# Side-chain replacements in a minibinder against a Lactobacillaceae phospholipid-binding protein

The target is a phospholipid-binding protein from Lactobacillaceae, or possibly one domain of it. The site consists mostly of loops, which present exposed backbone alongside hydrophobic side chains.

Target sequence: MKIDIPVTNGYLPDKFGKHAADEFKRDGGPIRSFPITLTDVPAGTKTFAVTMIDHDAIPVGGFTWIHWVAANIDGSLTVIPENASLDPAIQMTYGKNSQGGHMVNNPDEALGTHYTGPMPPDKDHRYTTTVYALDDQLPLQDGFWLNELWDAMEGHVLAQATEVVLSRV

Starting minibinder, 66 residues: SEQLEYLYRWERMRERMLRNAREDLAKSPPDSPAAHYYRDAIESLKRALKNIRELIREQKEKEAAQ

A model of the two together, with the target as the first chain:
């Protein structure tokens, strides 16, 4: 399986990060998820899961930052479309990102359970996106944790693919 | 500036996390695994705040020179 994320010279377009126009932001933060094109998807794939993580946040922010956790995405899709995280036409189970974690505890549930885009404060950061192709729907409910995703996926992963993209300071 | 606004957003987020980590430490049984975790988180957040505040200072100087 392969994934493709739209980039220019390895950089995520500004629409999906902190340099986005205000219409693509919520409470000053970027909320429009990028499209993901899927190729060579294994036969028997029933659902996808997506994670997006910034390890470059550790020196400046103190921790790895979880930007997106989603599961039970329709496995027949060849493209997870732009804005899939907020688009009600695209079925998924919404996982908690780092803003929805206990330490941040953002009262805006939408910001804690959907894609929140890159906002690197010090330098360009690398954002690691992984898509998992799964042989079943997972017994997860909205608000699930990343560790619960890992537990639920055990024995169900047919393939996975990872792409690293840059977002500019 | 927009960059300063994002740096201030990072600072406020870490200040919120620090307050919450201190509250969670106070609720944790003494010398428990949870207490050790929150002490380490507090030290990491203090270090992050120091770094973020330095970035804010540097950005203000950069903008004042332009």
């Amino acid at each position: 399986m392969k994934i493709d994320i739209p980039v220019t010279n390895g950089y995520l377009p500004d629409k999906f990060g902190k340099h986005a126009a205000d219409e693509f932001k919520r409470d000053g933060g970027p909320i429009r998820s990028f499209p993901i094109t899927l190729t060579d998807v294994p036969a028997g794939t029933k659902t996808f899961a997506v994670t997006m993580i910034d390890h470059d946040a550790i020196p400046v922010g103190g921790f790895t930052w979880i930007h997106w956790v989603a599961a039970n995405i329709d496995g027949s899709l060849t493209v997870i479309p732009e804005n899939a995280s907020l688009d009600p036409a695209i079925q998924m189970t919404y996982g908690k990102n780092s803003q929805g974690g206990h330490m941040v505890n953002n009262p805006d549930e939408a910001l804690g359970t959907h894609y929140t885009g890159p906002m690197p404060p010090d330098k360009d950061h690398r954002y690691t996106t992984t898509v998992y192709a799964l042989d079943d729907q997972l017994p997860l409910q909205d608000g699930f944790w990343l560790n619960e995703l890992w537990d639920a996926m055990e024995g169900h992963v047919l393939a996975q693919a990872t792409e690293v993209v840059l977002s500019r300071v | 500036s927009e960059q300063l606004e994002y740096l201030y957003r990072w600072e406020r987020m870490r200040e919120r996390m620090l307050r919450n980590a201190r509250e969670d430490l106070a609720k944790s049984p003494p010398d428990s695994p949870a207490a050790h975790y929150y002490r380490d988180a507090i030290e990491s957040l203090k270090r992050a705040l120091k770094n973020i505040r330095e970035l804010i200072r540097e950005q203000k100087e950069k903008e004042a020179a332009q």

The binder meets the site with two helices. The first runs from the target's Lys18 and Pro121, past Gly61 and Phe63, to His102 and Met103, while the second lies mainly against the loop around Gly61. The structures and binding effects described here may be plausible, but all are computed rather than measured. Each variant is built on and compared with the reference, the best design so far, which at first is the starting sequence.

## 1. E2N

Binder Glu2, at the start of helix 1, forms a salt bridge with target Lys25. With asparagine there, predicted binding is essentially unchanged, and the reference stays. Asn2 finds no lasting partner, which suggests that the salt bridge contributes little.

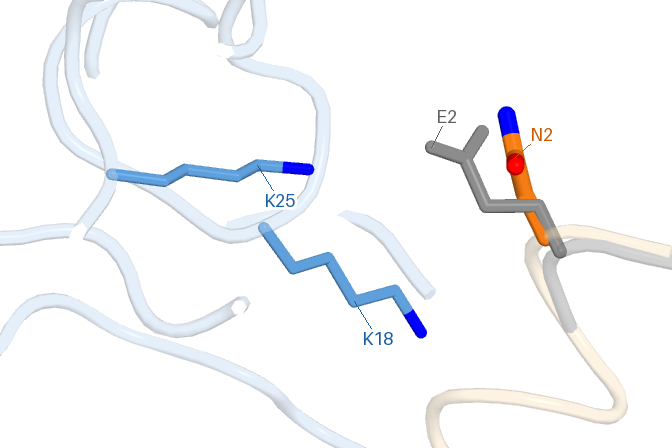
E2N beside target Lys18 and Lys25, with the old side chain gray, the new one orange and target residues blue. Each close-up shows one of several predicted models, with close polar atoms joined by dashes; some don't hold up in repeat predictions, and the text doesn't count them.

## 2. D24S

Farther along helix 1, Asp24 rests against target His102 and hydrogen-bonds to it. Serine performs about equally in silico and is not kept. It makes no steady contact with the target, so the aspartate's interaction appears dispensable.

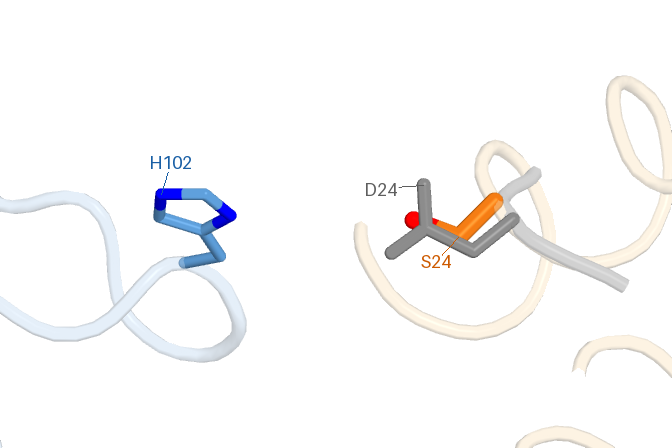
D24S with target His102.

## 3. W10Y

Trp10 in helix 1 covers target Val60, Gly61, Met119 and Pro121 and hydrogen-bonds to the Met119 backbone. Tyrosine brings neither a clear predicted gain nor a loss, so tryptophan remains. The smaller ring still touches Gly61 and Pro121, and an aromatic face over those two may be enough.

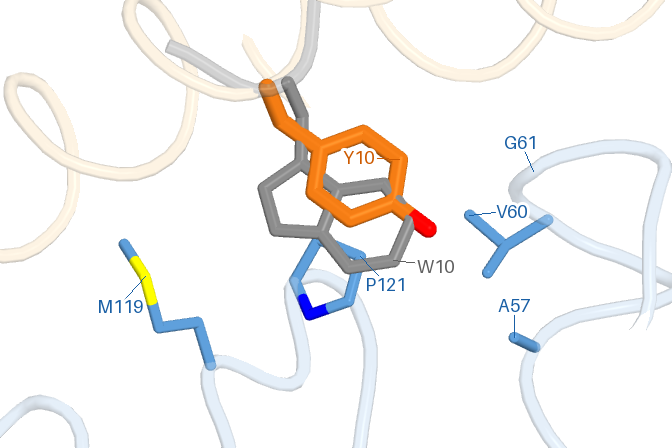
W10Y among target Ala57, Val60, Gly61, Met119 and Pro121.

## 4. A48I

Ala48 in helix 2 sits against target Gly61. The isoleucine variant underperforms in silico and cannot be placed reliably on the target. Alanine against glycine allows a very close approach, which a larger, branched side chain probably prevents.

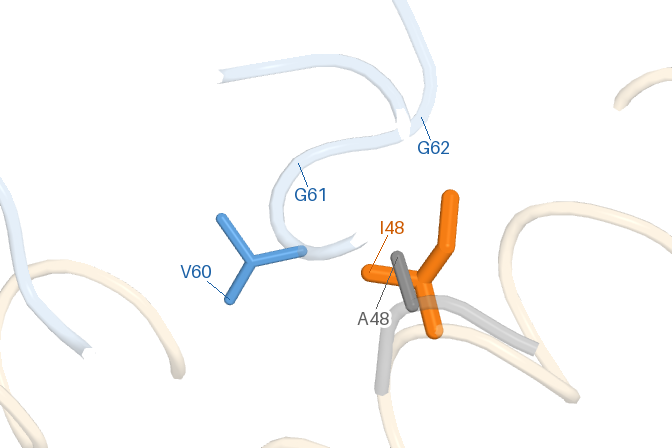
A48I beside target Val60, Gly61 and Gly62.

## 5. L55T

Leu55, later in helix 2, leans on target Asp122. Threonine gives a predicted loss, and the binder's position becomes uncertain. Its shorter reach or lower helix propensity could be responsible.

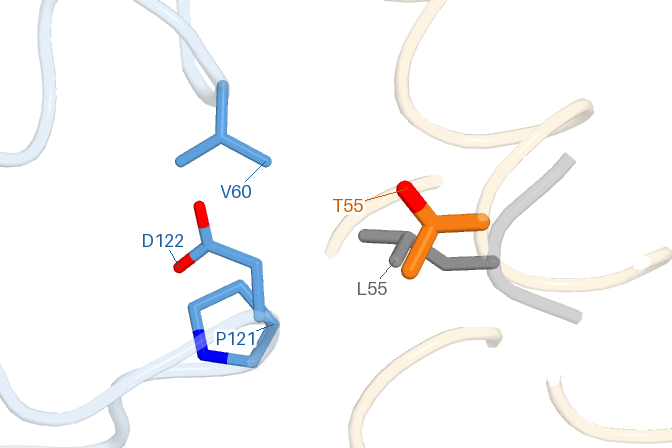
L55T near target Val60, Pro121 and Asp122.

## 6. M17F

From helix 1, Met17 reaches into a hydrophobic patch formed by target Phe63, Trp65, Met103 and Val104. With phenylalanine, the design is less likely to bind, by the model. No dependable arrangement of the complex emerges, perhaps because a rigid ring cannot follow a surface that flexible methionine fits.

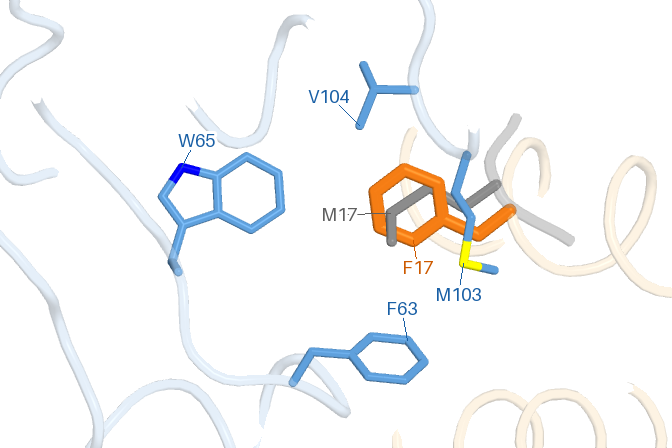
M17F among target Phe63, Trp65, Met103 and Val104.

## 7. R9K and M17Y

In helix 1, Arg9 hydrogen-bonds to the backbone of target Asp27 and touches Gly28 and Met119, while binder Met17 occupies the hydrophobic patch. The double variant is predicted to bind more weakly, and neither replacement is kept. Its docking is unresolved. The phenylalanine result casts suspicion on the ring at position 17, but the two effects cannot be separated.

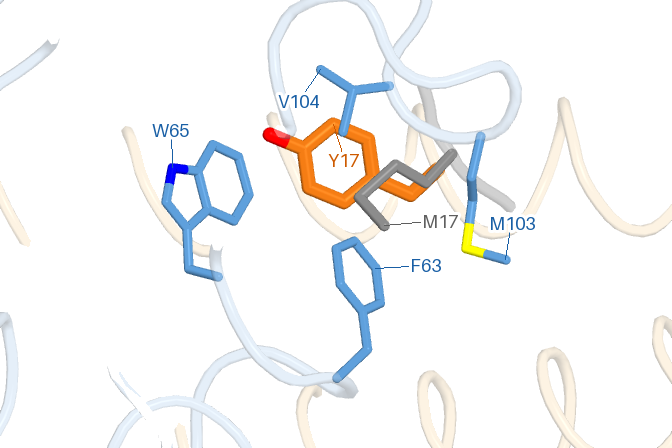
M17Y among target Phe63, Trp65, Met103 and Val104.

## 8. R14H

Arg14 in helix 1 lies against target Gly61 and hydrogen-bonds to its backbone. Predicted binding is reduced with histidine, and the modelled complex is too uncertain to read for contacts. Histidine may simply be too short to reach that backbone.

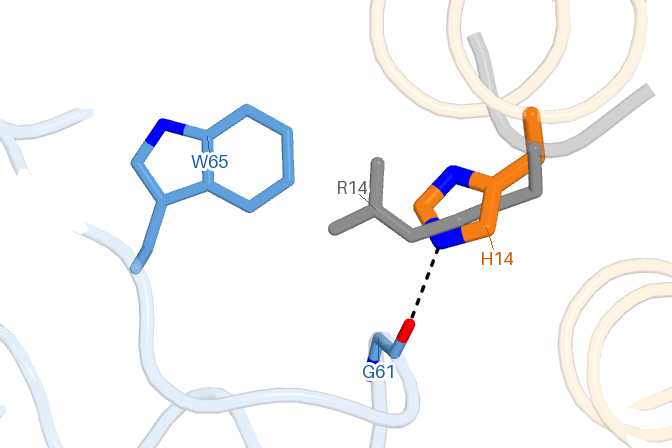
R14H with target Gly61 and Trp65.

## 9. Y6T

Tyr6, early in helix 1, contacts target Lys18 and Met119, with hydrogen bonds to Lys25 and the Lys18 backbone. Threonine produces a large predicted gain, and this variant becomes the reference.

Thr6 gives up those hydrogen bonds and nestles against Lys18 and Pro121. Elsewhere, binder Glu2 now touches target His19, and binder Arg16 settles against target Val104. Removing the bulky ring plausibly lets the whole helix seat better.

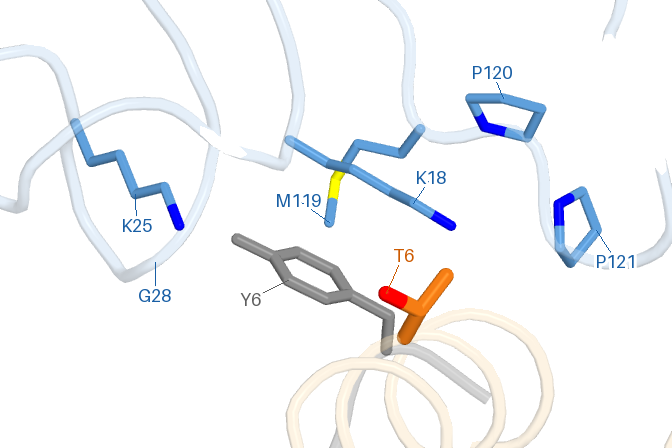
Y6T with target Lys18, Lys25, Met119, Pro121 and their neighbors.

## 10. R14F

Phenylalanine replaces binder Arg14, which still hydrogen-bonds to the backbone of target Gly61. The variant underperforms the reference by a wide margin in silico. The ring touches Gly61 and Phe63 but cannot donate a hydrogen bond. Although binder Leu45 gains target Met103, binder Trp10, Met13 and Tyr37 lose target Gly61, Gln99 and Met103, respectively. Together with the histidine result, this points to a need for a long hydrogen-bond donor.

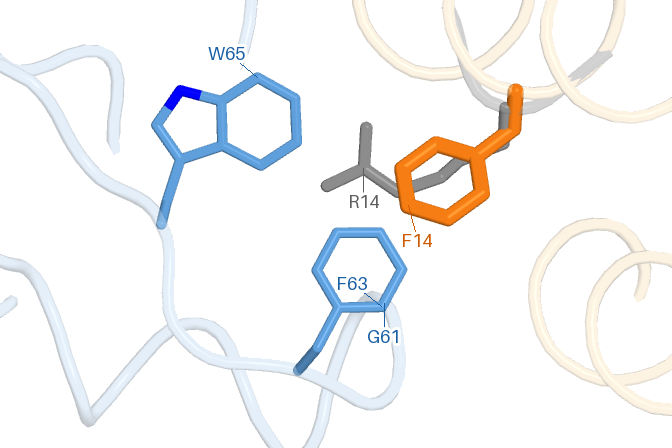
R14F beside target Gly61, Phe63 and Trp65.

## 11. L7I and R16I

Both replacements are in helix 1, where Leu7 contacts target Pro121, and Arg16 lies on target Val104 and hydrogen-bonds to the backbone of Val104 and Asn105. Predicted binding is improved, and both isoleucines enter the reference.

Ile7 only grazes Pro121, and Ile16 just brushes target Met103 and Val104, while binder Trp10 gains target Ala57. These contacts do not readily explain the gain, and neither replacement can be credited alone.

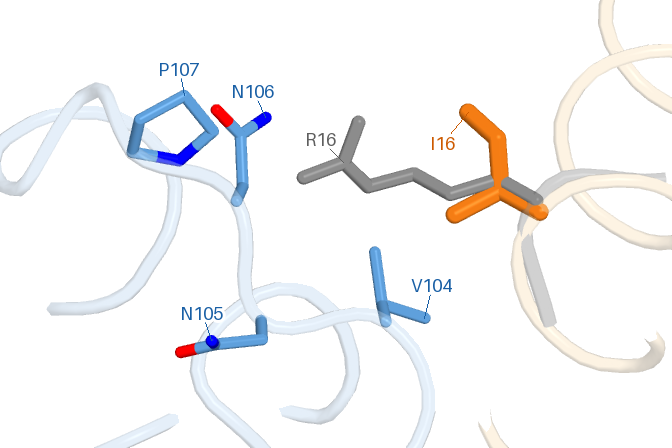
R16I near target Val104, Asn105, Asn106 and Pro107.

## 12. M17N

Asparagine takes the place of binder Met17, which lies among target Phe63, Trp65, Met103 and Val104. The predicted loss is large, and the binder has no well-defined placement. A short polar amide probably leaves the patch unfilled and is costly to bury.

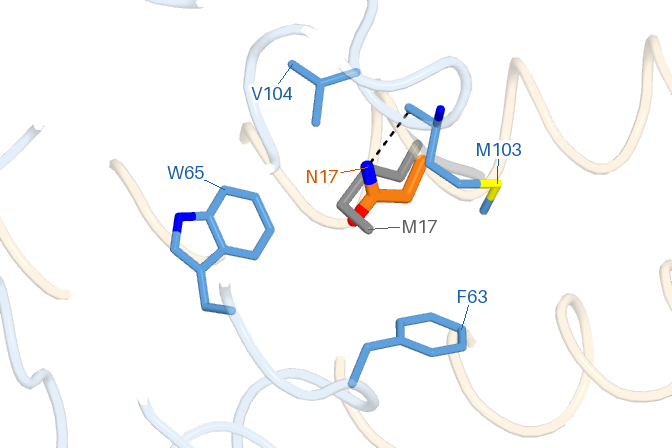
M17N among target Phe63, Trp65, Met103 and Val104.

## 13. T6Y

Binder Thr6, now touching target Lys18, Met119 and Pro121, reverts to tyrosine. This variant is predicted to bind more weakly, so threonine stays. Tyrosine recovers its hydrogen bonds to Lys18 and Lys25, and binder Trp10 gains packing against Met119, but binder Glu2 loses its hold on target His19. Again, the ring seems to make local contacts at the expense of how the helix's first turn sits.

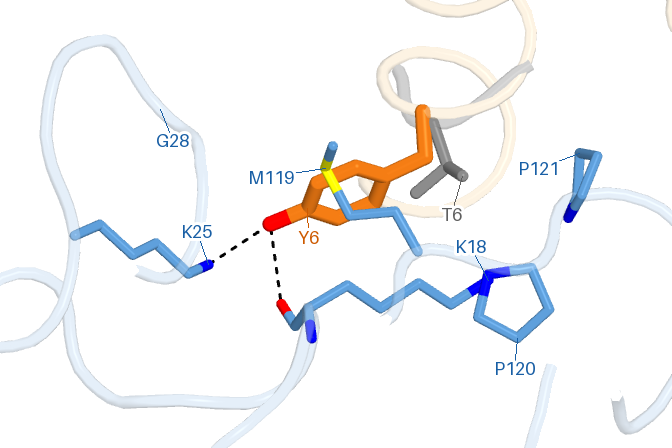
T6Y with target Lys18, Lys25, Met119, Pro121 and their neighbors.

## 14. D24Y

In the current reference, binder Asp24 hydrogen-bonds to target His102. The tyrosine variant outperforms it in silico and becomes the new reference. Tyr24 lies against His102 and hydrogen-bonds to its backbone, while binder Ala21 and Tyr38 both pick up target Met103. Since serine made little difference here, the benefit likely comes from the ring's reach and surface rather than from removing a charge.

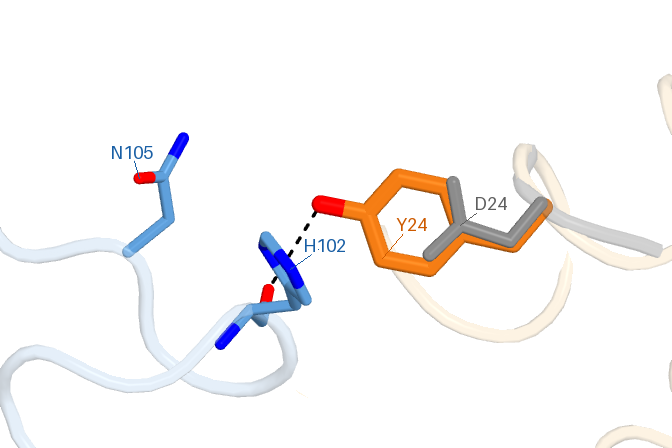
D24Y with target His102 and Asn105.

## 15. L55F

Leu55, the helix 2 contact with target Asp122, becomes phenylalanine. By the model, this variant is less likely to bind. The ring keeps Asp122 and adds target Val60, but distant binder Ala21 loses target Met103. The extra bulk may tilt the binder, and with threonine also disfavored, leucine's size and shape seem to suit this spot.

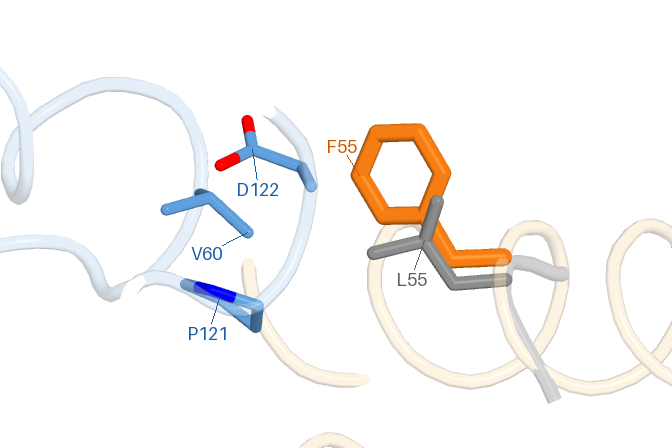
L55F near target Val60, Pro121 and Asp122.

## 16. L45Q

Leu45 in helix 2 rests on target Phe63. Glutamine reduces predicted binding and is not kept. It retains Phe63 and hydrogen-bonds to the backbone of target Gly61, but binder Arg14 loses its own bond there. Binder Ala21 and Ala41 also part from target Met103 and Phe63, respectively. The glutamine may be competing with the arginine for a partner that was already satisfied.

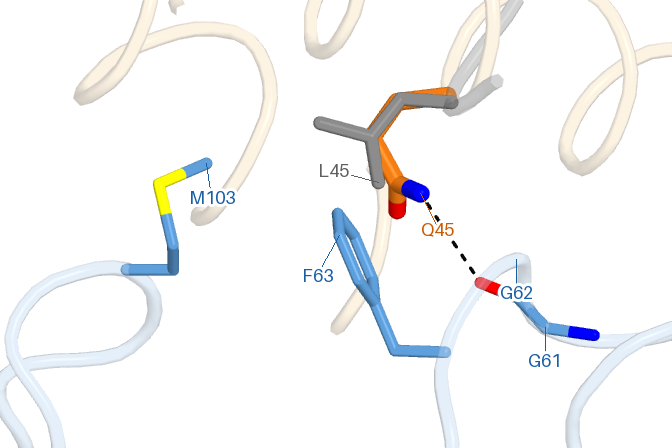
L45Q beside target Gly61, Gly62, Phe63 and Met103.

## The final design and what the target favors

The best design is variant 14, which carries Y6T, L7I, R16I and D24Y. It far outperforms the starting design in silico, and its interface is modelled with confidence.

Final sequence: SEQLETIYRWERMREIMLRNAREYLAKSPPDSPAAHYYRDAIESLKRALKNIRELIREQKEKEAAQ

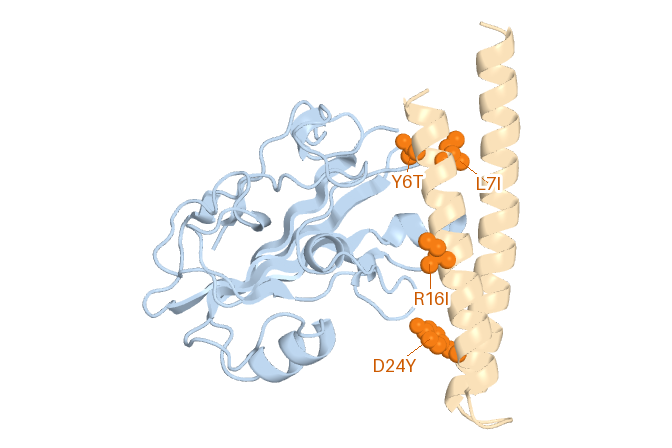
The final complex, with the target pale blue, the binder pale orange and the side chains that differ from the start as orange spheres.

At the center of the interface, the predictions favor a flexible hydrophobic methionine at binder position 17, against the target's Phe63 and Trp65 patch, and an arginine at 14 that reaches the backbone of target Gly61. Binder position 10 accepts either tryptophan or tyrosine. On helix 2, they favor a small alanine at 48 and leucines at 45 and 55.

Toward the ends of helix 1, the model prefers compact threonine over tyrosine at 6, and tyrosine at 24 against target His102. Isoleucines at 7 and 16 are supported only as a pair, and the starting salt bridge from position 2 appears to matter little.

The predictions argue against rings at 14 or 17, polar amides at 17 or 45, added bulk at 48, and threonine or phenylalanine at 55. On this target, an extra local hydrogen bond or contact can accompany weaker predicted binding when contacts elsewhere along the helices are lost.